Designing a minibinder against a DUF971 domain-containing protein

The target is a DUF971 domain-containing protein from Gammaproteobacteria: MAANGASIHISSHTGNESVITAAELREAAMDAGSKRERIDKGFIEVSENIRITEINRVGSTGVNIHFSDGHRRAIYPYAYLSNLASLSDK

The starting binder has 80 residues: EKRFRLWIDFDPDEEEIRRDFKKYLKEKNKKSPIPFTIEDYDNENFILILVDIEDEKVMKEIVREAKKEFGLDPYVEELN

Here is the predicted structure of the unmutated complex.
Amino acid sequence: MAANGASIHISSHTGNESVITAAELREAAMDAGSKRERIDKGFIEVSENIRITEINRVGSTGVNIHFSDGHRRAIYPYAYLSNLASLSDK
Amino acid sequence: EKRFRLWIDFDPDEEEIRRDFKKYLKEKNKKSPIPFTIEDYDNENFILILVDIEDEKVMKEIVREAKKEFGLDPYVEELN
């Protein structure tokens, strides 16, 4: 868990460490609700100063992340997080 | 030998779609020459079906059917 809920730290497959912010995670959320929001609005509405409030495991293969805006169904496969970390660094 | 993991996420109001898709997966698995595994999570944090499958042709058929007939958008994770 990254400190203070503002971000998470990811080790990439190349061994580099990357940071993904709460805002980037919320914007990239792939749960059904987030996908529907993108269709309805064309973008994900991210609250100002959004924070990570909870991280839960999804089996051995990924995580569920809760956000301070009340969104609690976001899921992230570990491979997806690795891909997000790569894009965030560049 | 490649393996794939499909992530199919559902909203709470999609229970009928989820039930129908699980039924489709179970029937598909019975007819598949290489069986695949189905894990079903239903809890207060997420509602999720995971499919671990080695047969790329069957995997692509499942993804296509999920999109066309069920309105779902599986995430495909390539393993090893």

The target's site centres on strand residues V58, T61, N64, I75 and P77, with M30, A79 and Y80 nearby and positive charges at K35, R36, R72 and R73. The binder meets it with strands and loops. All structures and outcomes here are computed predictions, and none has been checked by experiment.

What happens with R to H at position 5, in the binder's first strand?

Result: Predicted stability is about the same. Histidine still rests against target T61 but loses arginine's hydrogen bond to it. The starting design remains the running best.

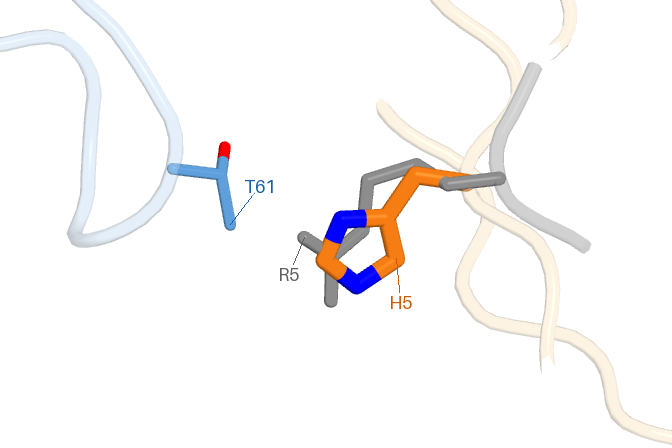
R to H at position 5, with the old side chain gray, the new one orange and target T61 blue. The close-ups each come from a single predicted structure, whose polar contacts are dashed; only those that persist from model to model count as bonds in the text.

What about E to D at position 44 with Y to F at position 75?

Result: The complex is predicted to be about as stable, and neither substitution is kept. In a binder loop, E44 only grazes the target, while D44 makes a backbone hydrogen bond to target R72. F75 retains the packing on target M30, P77 and Y80, suggesting that the ring suffices here.

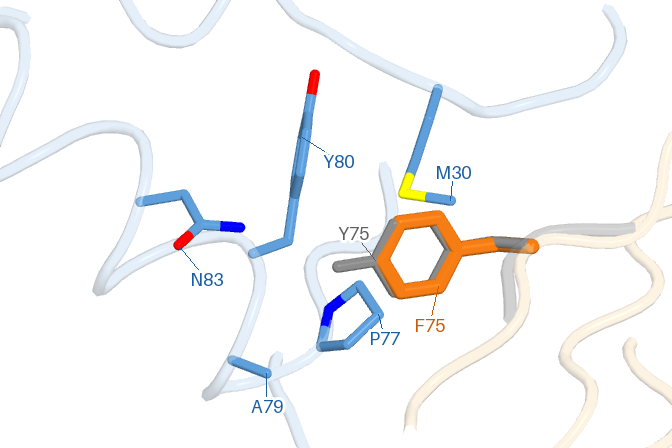
Y to F at position 75, near target M30, P77 and Y80.

How do N to D at position 45 and F to L at position 46 fare?

Result: These third-strand substitutions are predicted to stabilize the complex and join the running best. D45 keeps the hydrogen bond to target H66 and adds a salt bridge to target R72, as does binder E44. L46 touches target V58 and N64 but leaves I75. The charge pairing may outweigh that loss.

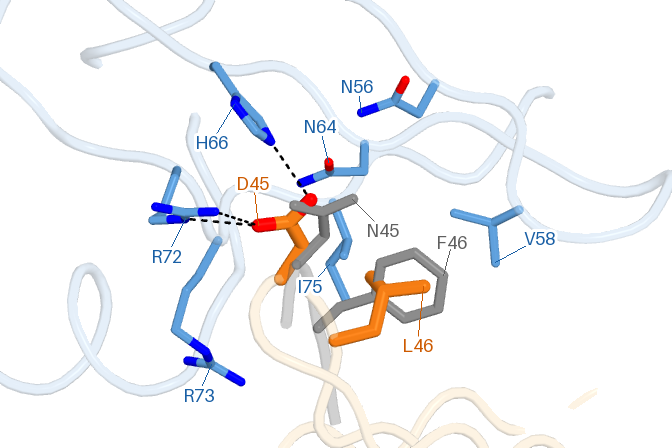
N to D at position 45 and F to L at position 46, near target V58, H66 and R72.

What does W to F at position 7 do?

Result: It is predicted to destabilize the complex, so tryptophan stays. From the first strand, W7 covers target V58, T61, G62 and P77. The smaller ring reaches only T61 and P77, probably burying less surface.

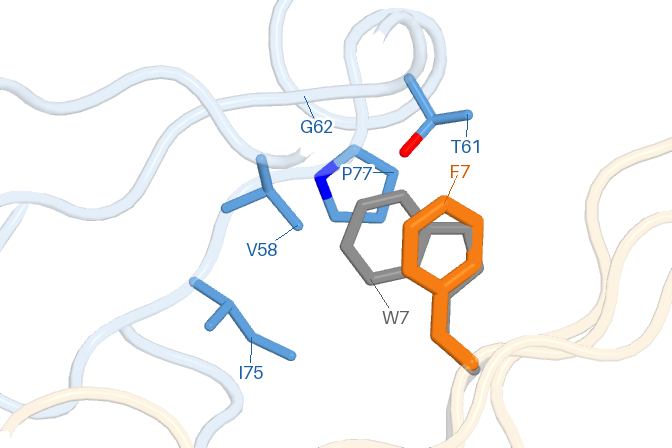
W to F at position 7, near target V58, T61, G62 and P77.

What follows from D to Q at position 11 with I to W at position 47?

Result: The pair is predicted to destabilize the complex and is dropped. Neutral Q11 loses the loop's salt bridge to target R36, and bulky W47 hardly meets target R73, where isoleucine packs. Either loss could matter.

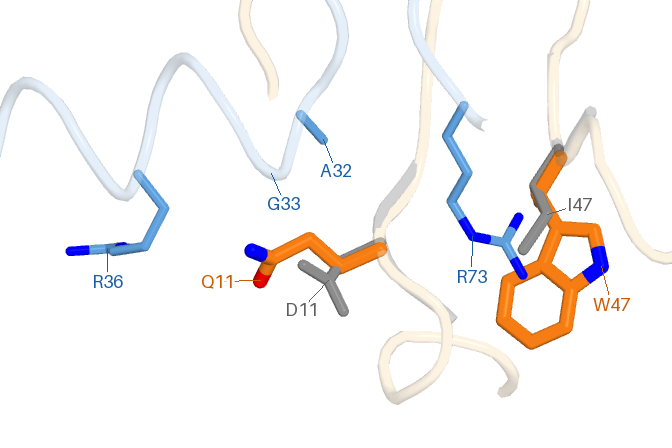
D to Q at position 11 and I to W at position 47, near target R36 and R73.

What about E to Q at position 77, in the fourth strand?

Result: This step is predicted to stabilize the complex and is kept. Q77 retains a hydrogen bond to target T61 and adds one to its backbone, though packing on target A79 is lost. A likely reason is that an amide can donate hydrogen bonds, which a carboxylate cannot. Binder D13 also gains a salt bridge to target R36.

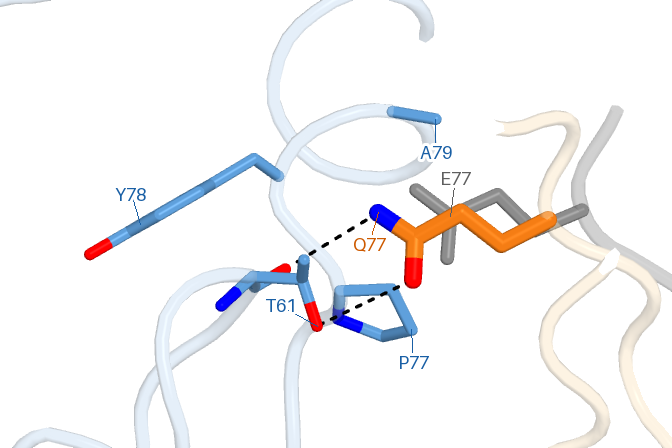
E to Q at position 77, near target T61 and A79.

How do P to E at position 12, I to T at position 17 and K to L at position 28 fare?

Result: Together they are predicted to stabilize the complex, and all carry forward. Position 12 only brushes target R73 before and after, and the other two, in the first helix, make no lasting target contact. The contacts do not explain the gain.

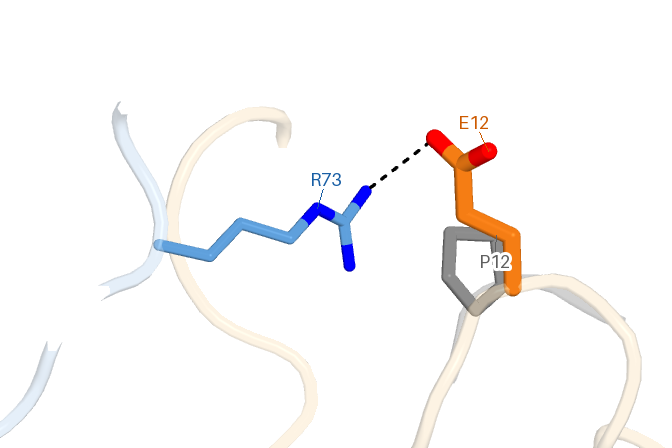
P to E at position 12, near target R73.

What happens with E to L at position 14 and D to S at position 73?

Result: These loop substitutions are predicted to destabilize the complex greatly and are discarded. S73 keeps the backbone hydrogen bond to target K35 but loses the salt bridge, while position 14 loses a faint contact with target A32. Removing negative charge may suit this basic site poorly.

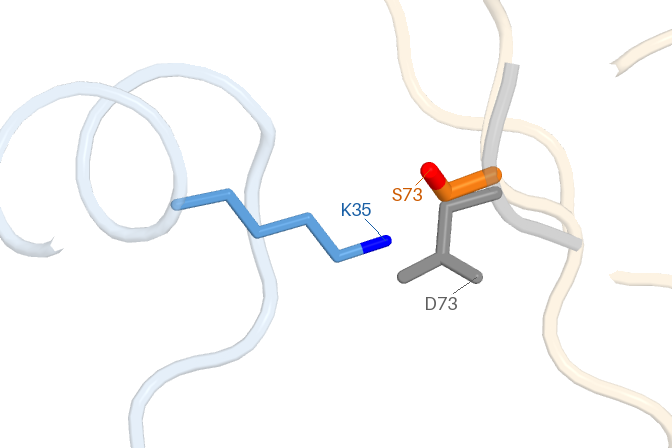
D to S at position 73, near target K35.

What about I to S at position 47 with Y to W at position 75?

Result: A large destabilization is predicted, and the running best stands. Small S47 scarcely reaches target R73. W75 still lies against target P77 and Y80 but loses M30 and the hydrogen bond to Y80's backbone. The two effects cannot be separated.

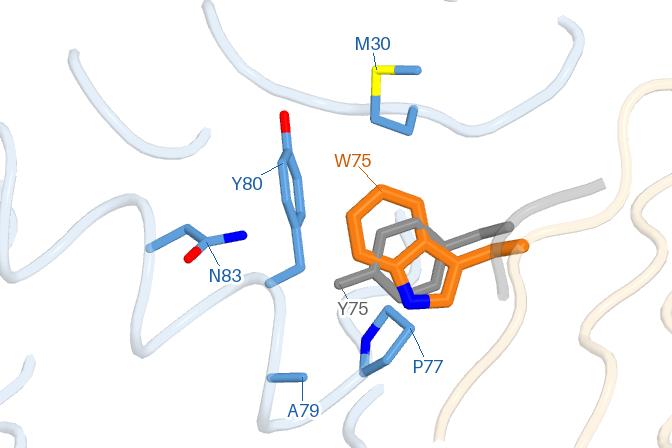
Y to W at position 75, near target M30, P77 and Y80.

What do R to E at position 5 and L to I at position 48 do?

Result: They are predicted to stabilize the complex and enter the running best. E5 keeps the hydrogen bond to target T61 and also packs against it, while position 48 stays peripheral. Elsewhere, binder Y41 gains target V58 and binder E44 loses its salt bridge to target R72, so a broader shift may contribute.

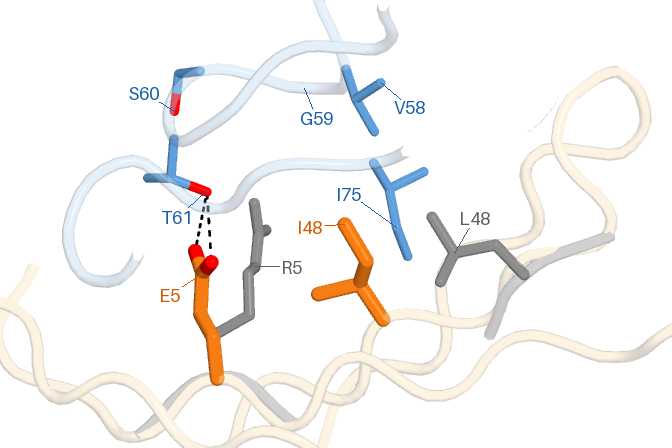
R to E at position 5 and L to I at position 48, near target V58 and T61.

How does Q to R at position 77 fare?

Result: Arginine is predicted to destabilize the complex greatly, so glutamine stays. R77 still touches target A79 but loses the hydrogen bonds to T61 and A79 and the packing on P77. It is probably too long for that arrangement.

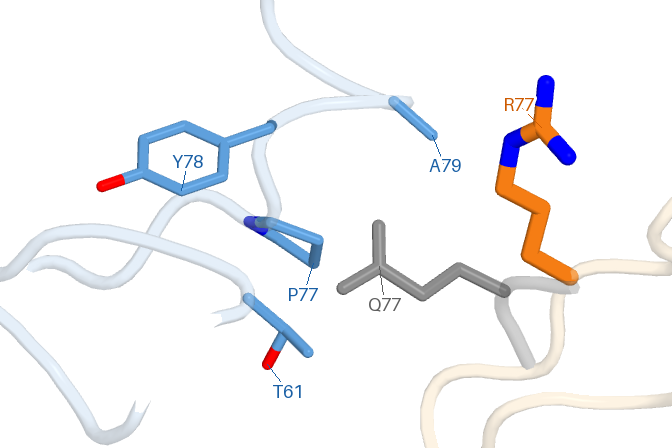
Q to R at position 77, near target T61, P77 and A79.

What follows from W to F at position 7 with E to P at position 44?

Result: The pair is predicted to destabilize the complex strongly and is dropped. F7 again misses target V58. E44 now lies against target V58, N64 and I75, and proline trades that packing for backbone hydrogen bonds to target R72 and R73. Both may leave the strand surface less covered.

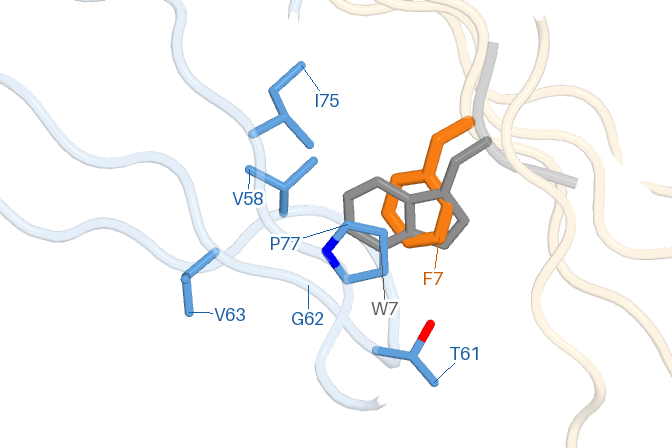
W to F at position 7, near target V58, I75 and P77.

What about D to E at position 11 with E to Y at position 44?

Result: Predicted stability hardly changes, and neither is kept. E11 preserves the salt bridge to target R36, and Y44 the packing on target V58, N64 and I75. Reach may matter more than charge at position 44.

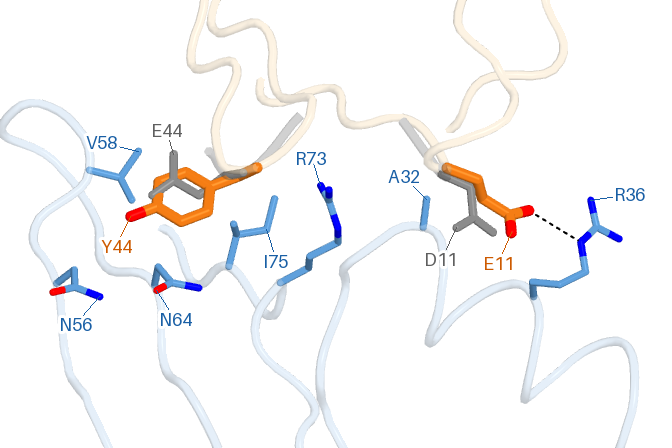
D to E at position 11 and E to Y at position 44, near target R36, V58 and N64.

What happens with K to N at position 68 and Q to E at position 77?

Result: This step is predicted to destabilize the complex greatly and is discarded. Position 68, in the second helix, has no lasting target contact either way. E77 loses the hydrogen bonds to target T61 and A79, consistent with the earlier preference for an amide.

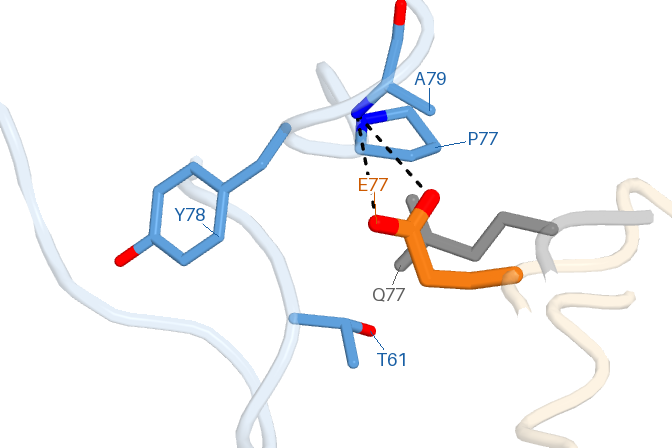
Q to E at position 77, near target T61 and A79.

How do E to D at position 5 and W to R at position 7 fare?

Result: They are predicted to destabilize the complex severely and are dropped. The binder cannot be placed reliably, so its new contacts are unknown. Shortening the partner of target T61 and replacing a broad ring with a charge could both contribute.

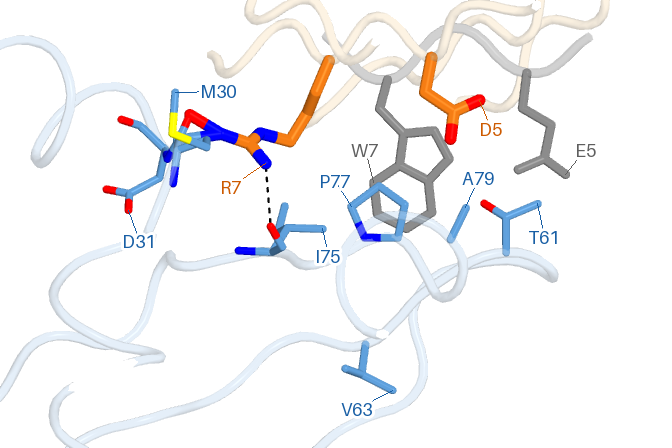
E to D at position 5 and W to R at position 7, with target T61, I75 and P77.

What about Y to K at position 41, E to D at position 44 and Y to L at position 75?

Result: A large destabilization is predicted, so none carries forward. K41, in the second strand, loses target V58 and G59. D44 exchanges its packing for a backbone hydrogen bond to target R72. L75 keeps target M30 and P77 and gains I75, but loses Y80. Shortening position 44 may cost more now that it has packing to lose.

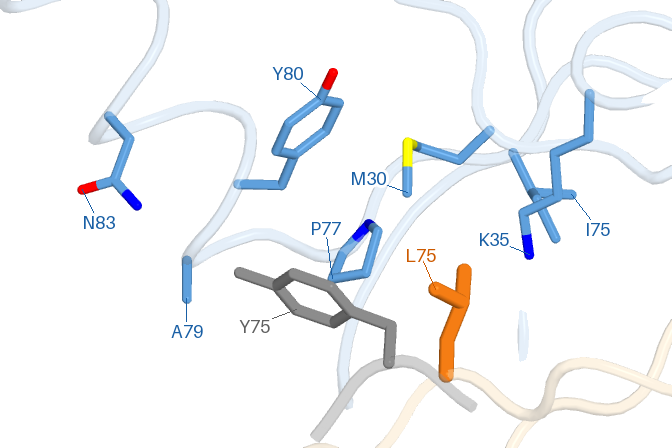
Y to L at position 75, near target M30, I75, P77 and Y80.

What do D to E at position 11 and E to F at position 12 do?

Result: They are predicted to destabilize the complex greatly, and the running best stands. F12 touches target R73 without the salt bridge that E12 now makes, and E11 switches its bridge from target R36 to R73. Since E11 is tolerated in an earlier step, F12 or the combination is the likelier cause.

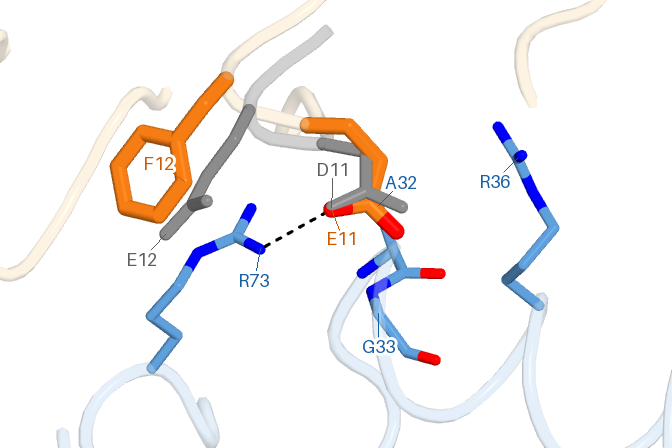
D to E at position 11 and E to F at position 12, near target R36 and R73.

What happens with E to N at position 44?

Result: It is predicted to destabilize the complex strongly and is dropped. N44 makes a backbone hydrogen bond to target R73 but leaves V58, N64 and I75. Binder Y41 and L46 also lose their packing on target V58 and I75, respectively, suggesting that a short side chain unsettles the whole patch.

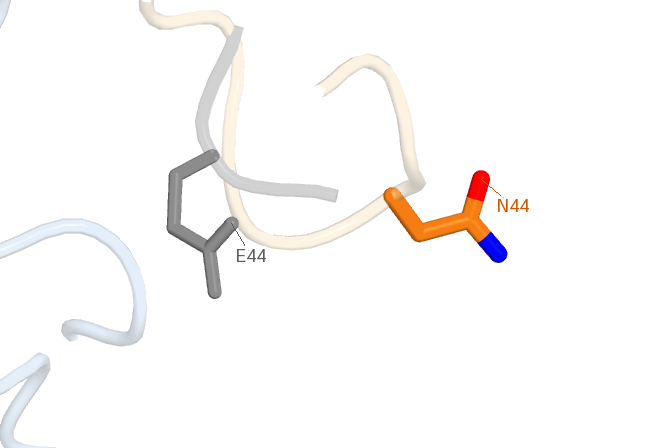
E to N at position 44, with the old binder laid onto the new pose and no target residue close enough to draw.

The overall best design carries E5, E12, T17, L28, D45, L46, I48 and Q77, and is predicted to form a far more stable complex than the start: EKRFELWIDFDEDEEETRRDFKKYLKELNKKSPIPFTIEDYDNEDLIIILVDIEDEKVMKEIVREAKKEFGLDPYVQELN

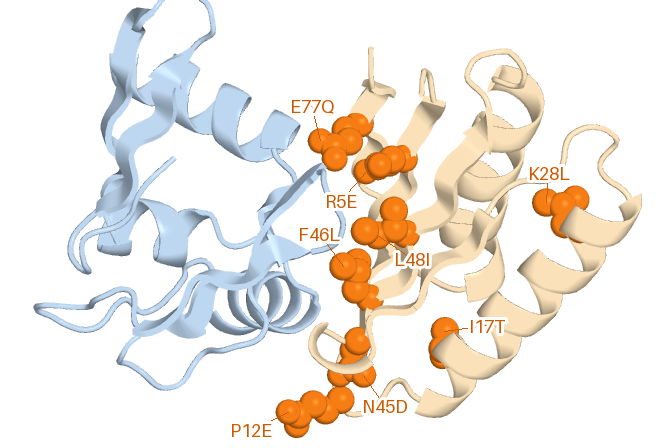
The final complex, with the target pale blue, the binder pale orange and side chains that differ from the start as orange spheres.

What does this target want from a binder?

The predictions favor broad cover of the target's strands: tryptophan at binder position 7 across target V58, T61, I75 and P77, and a far-reaching glutamate or tyrosine at position 44, with binder Y41 alongside. They favor glutamine at position 77 for hydrogen bonds to target T61 and A79, and tyrosine or phenylalanine at position 75 against target M30 and Y80.

Around that core, they favor acidic residues at binder positions 11, 12, 13, 45 and 73, facing target R36, R73 and K35. They argue against a smaller ring at position 7, a charge at position 77, and a short side chain at position 44 once it packs. Removing the acidic partners also looks unfavorable, though that evidence comes only from combined substitutions.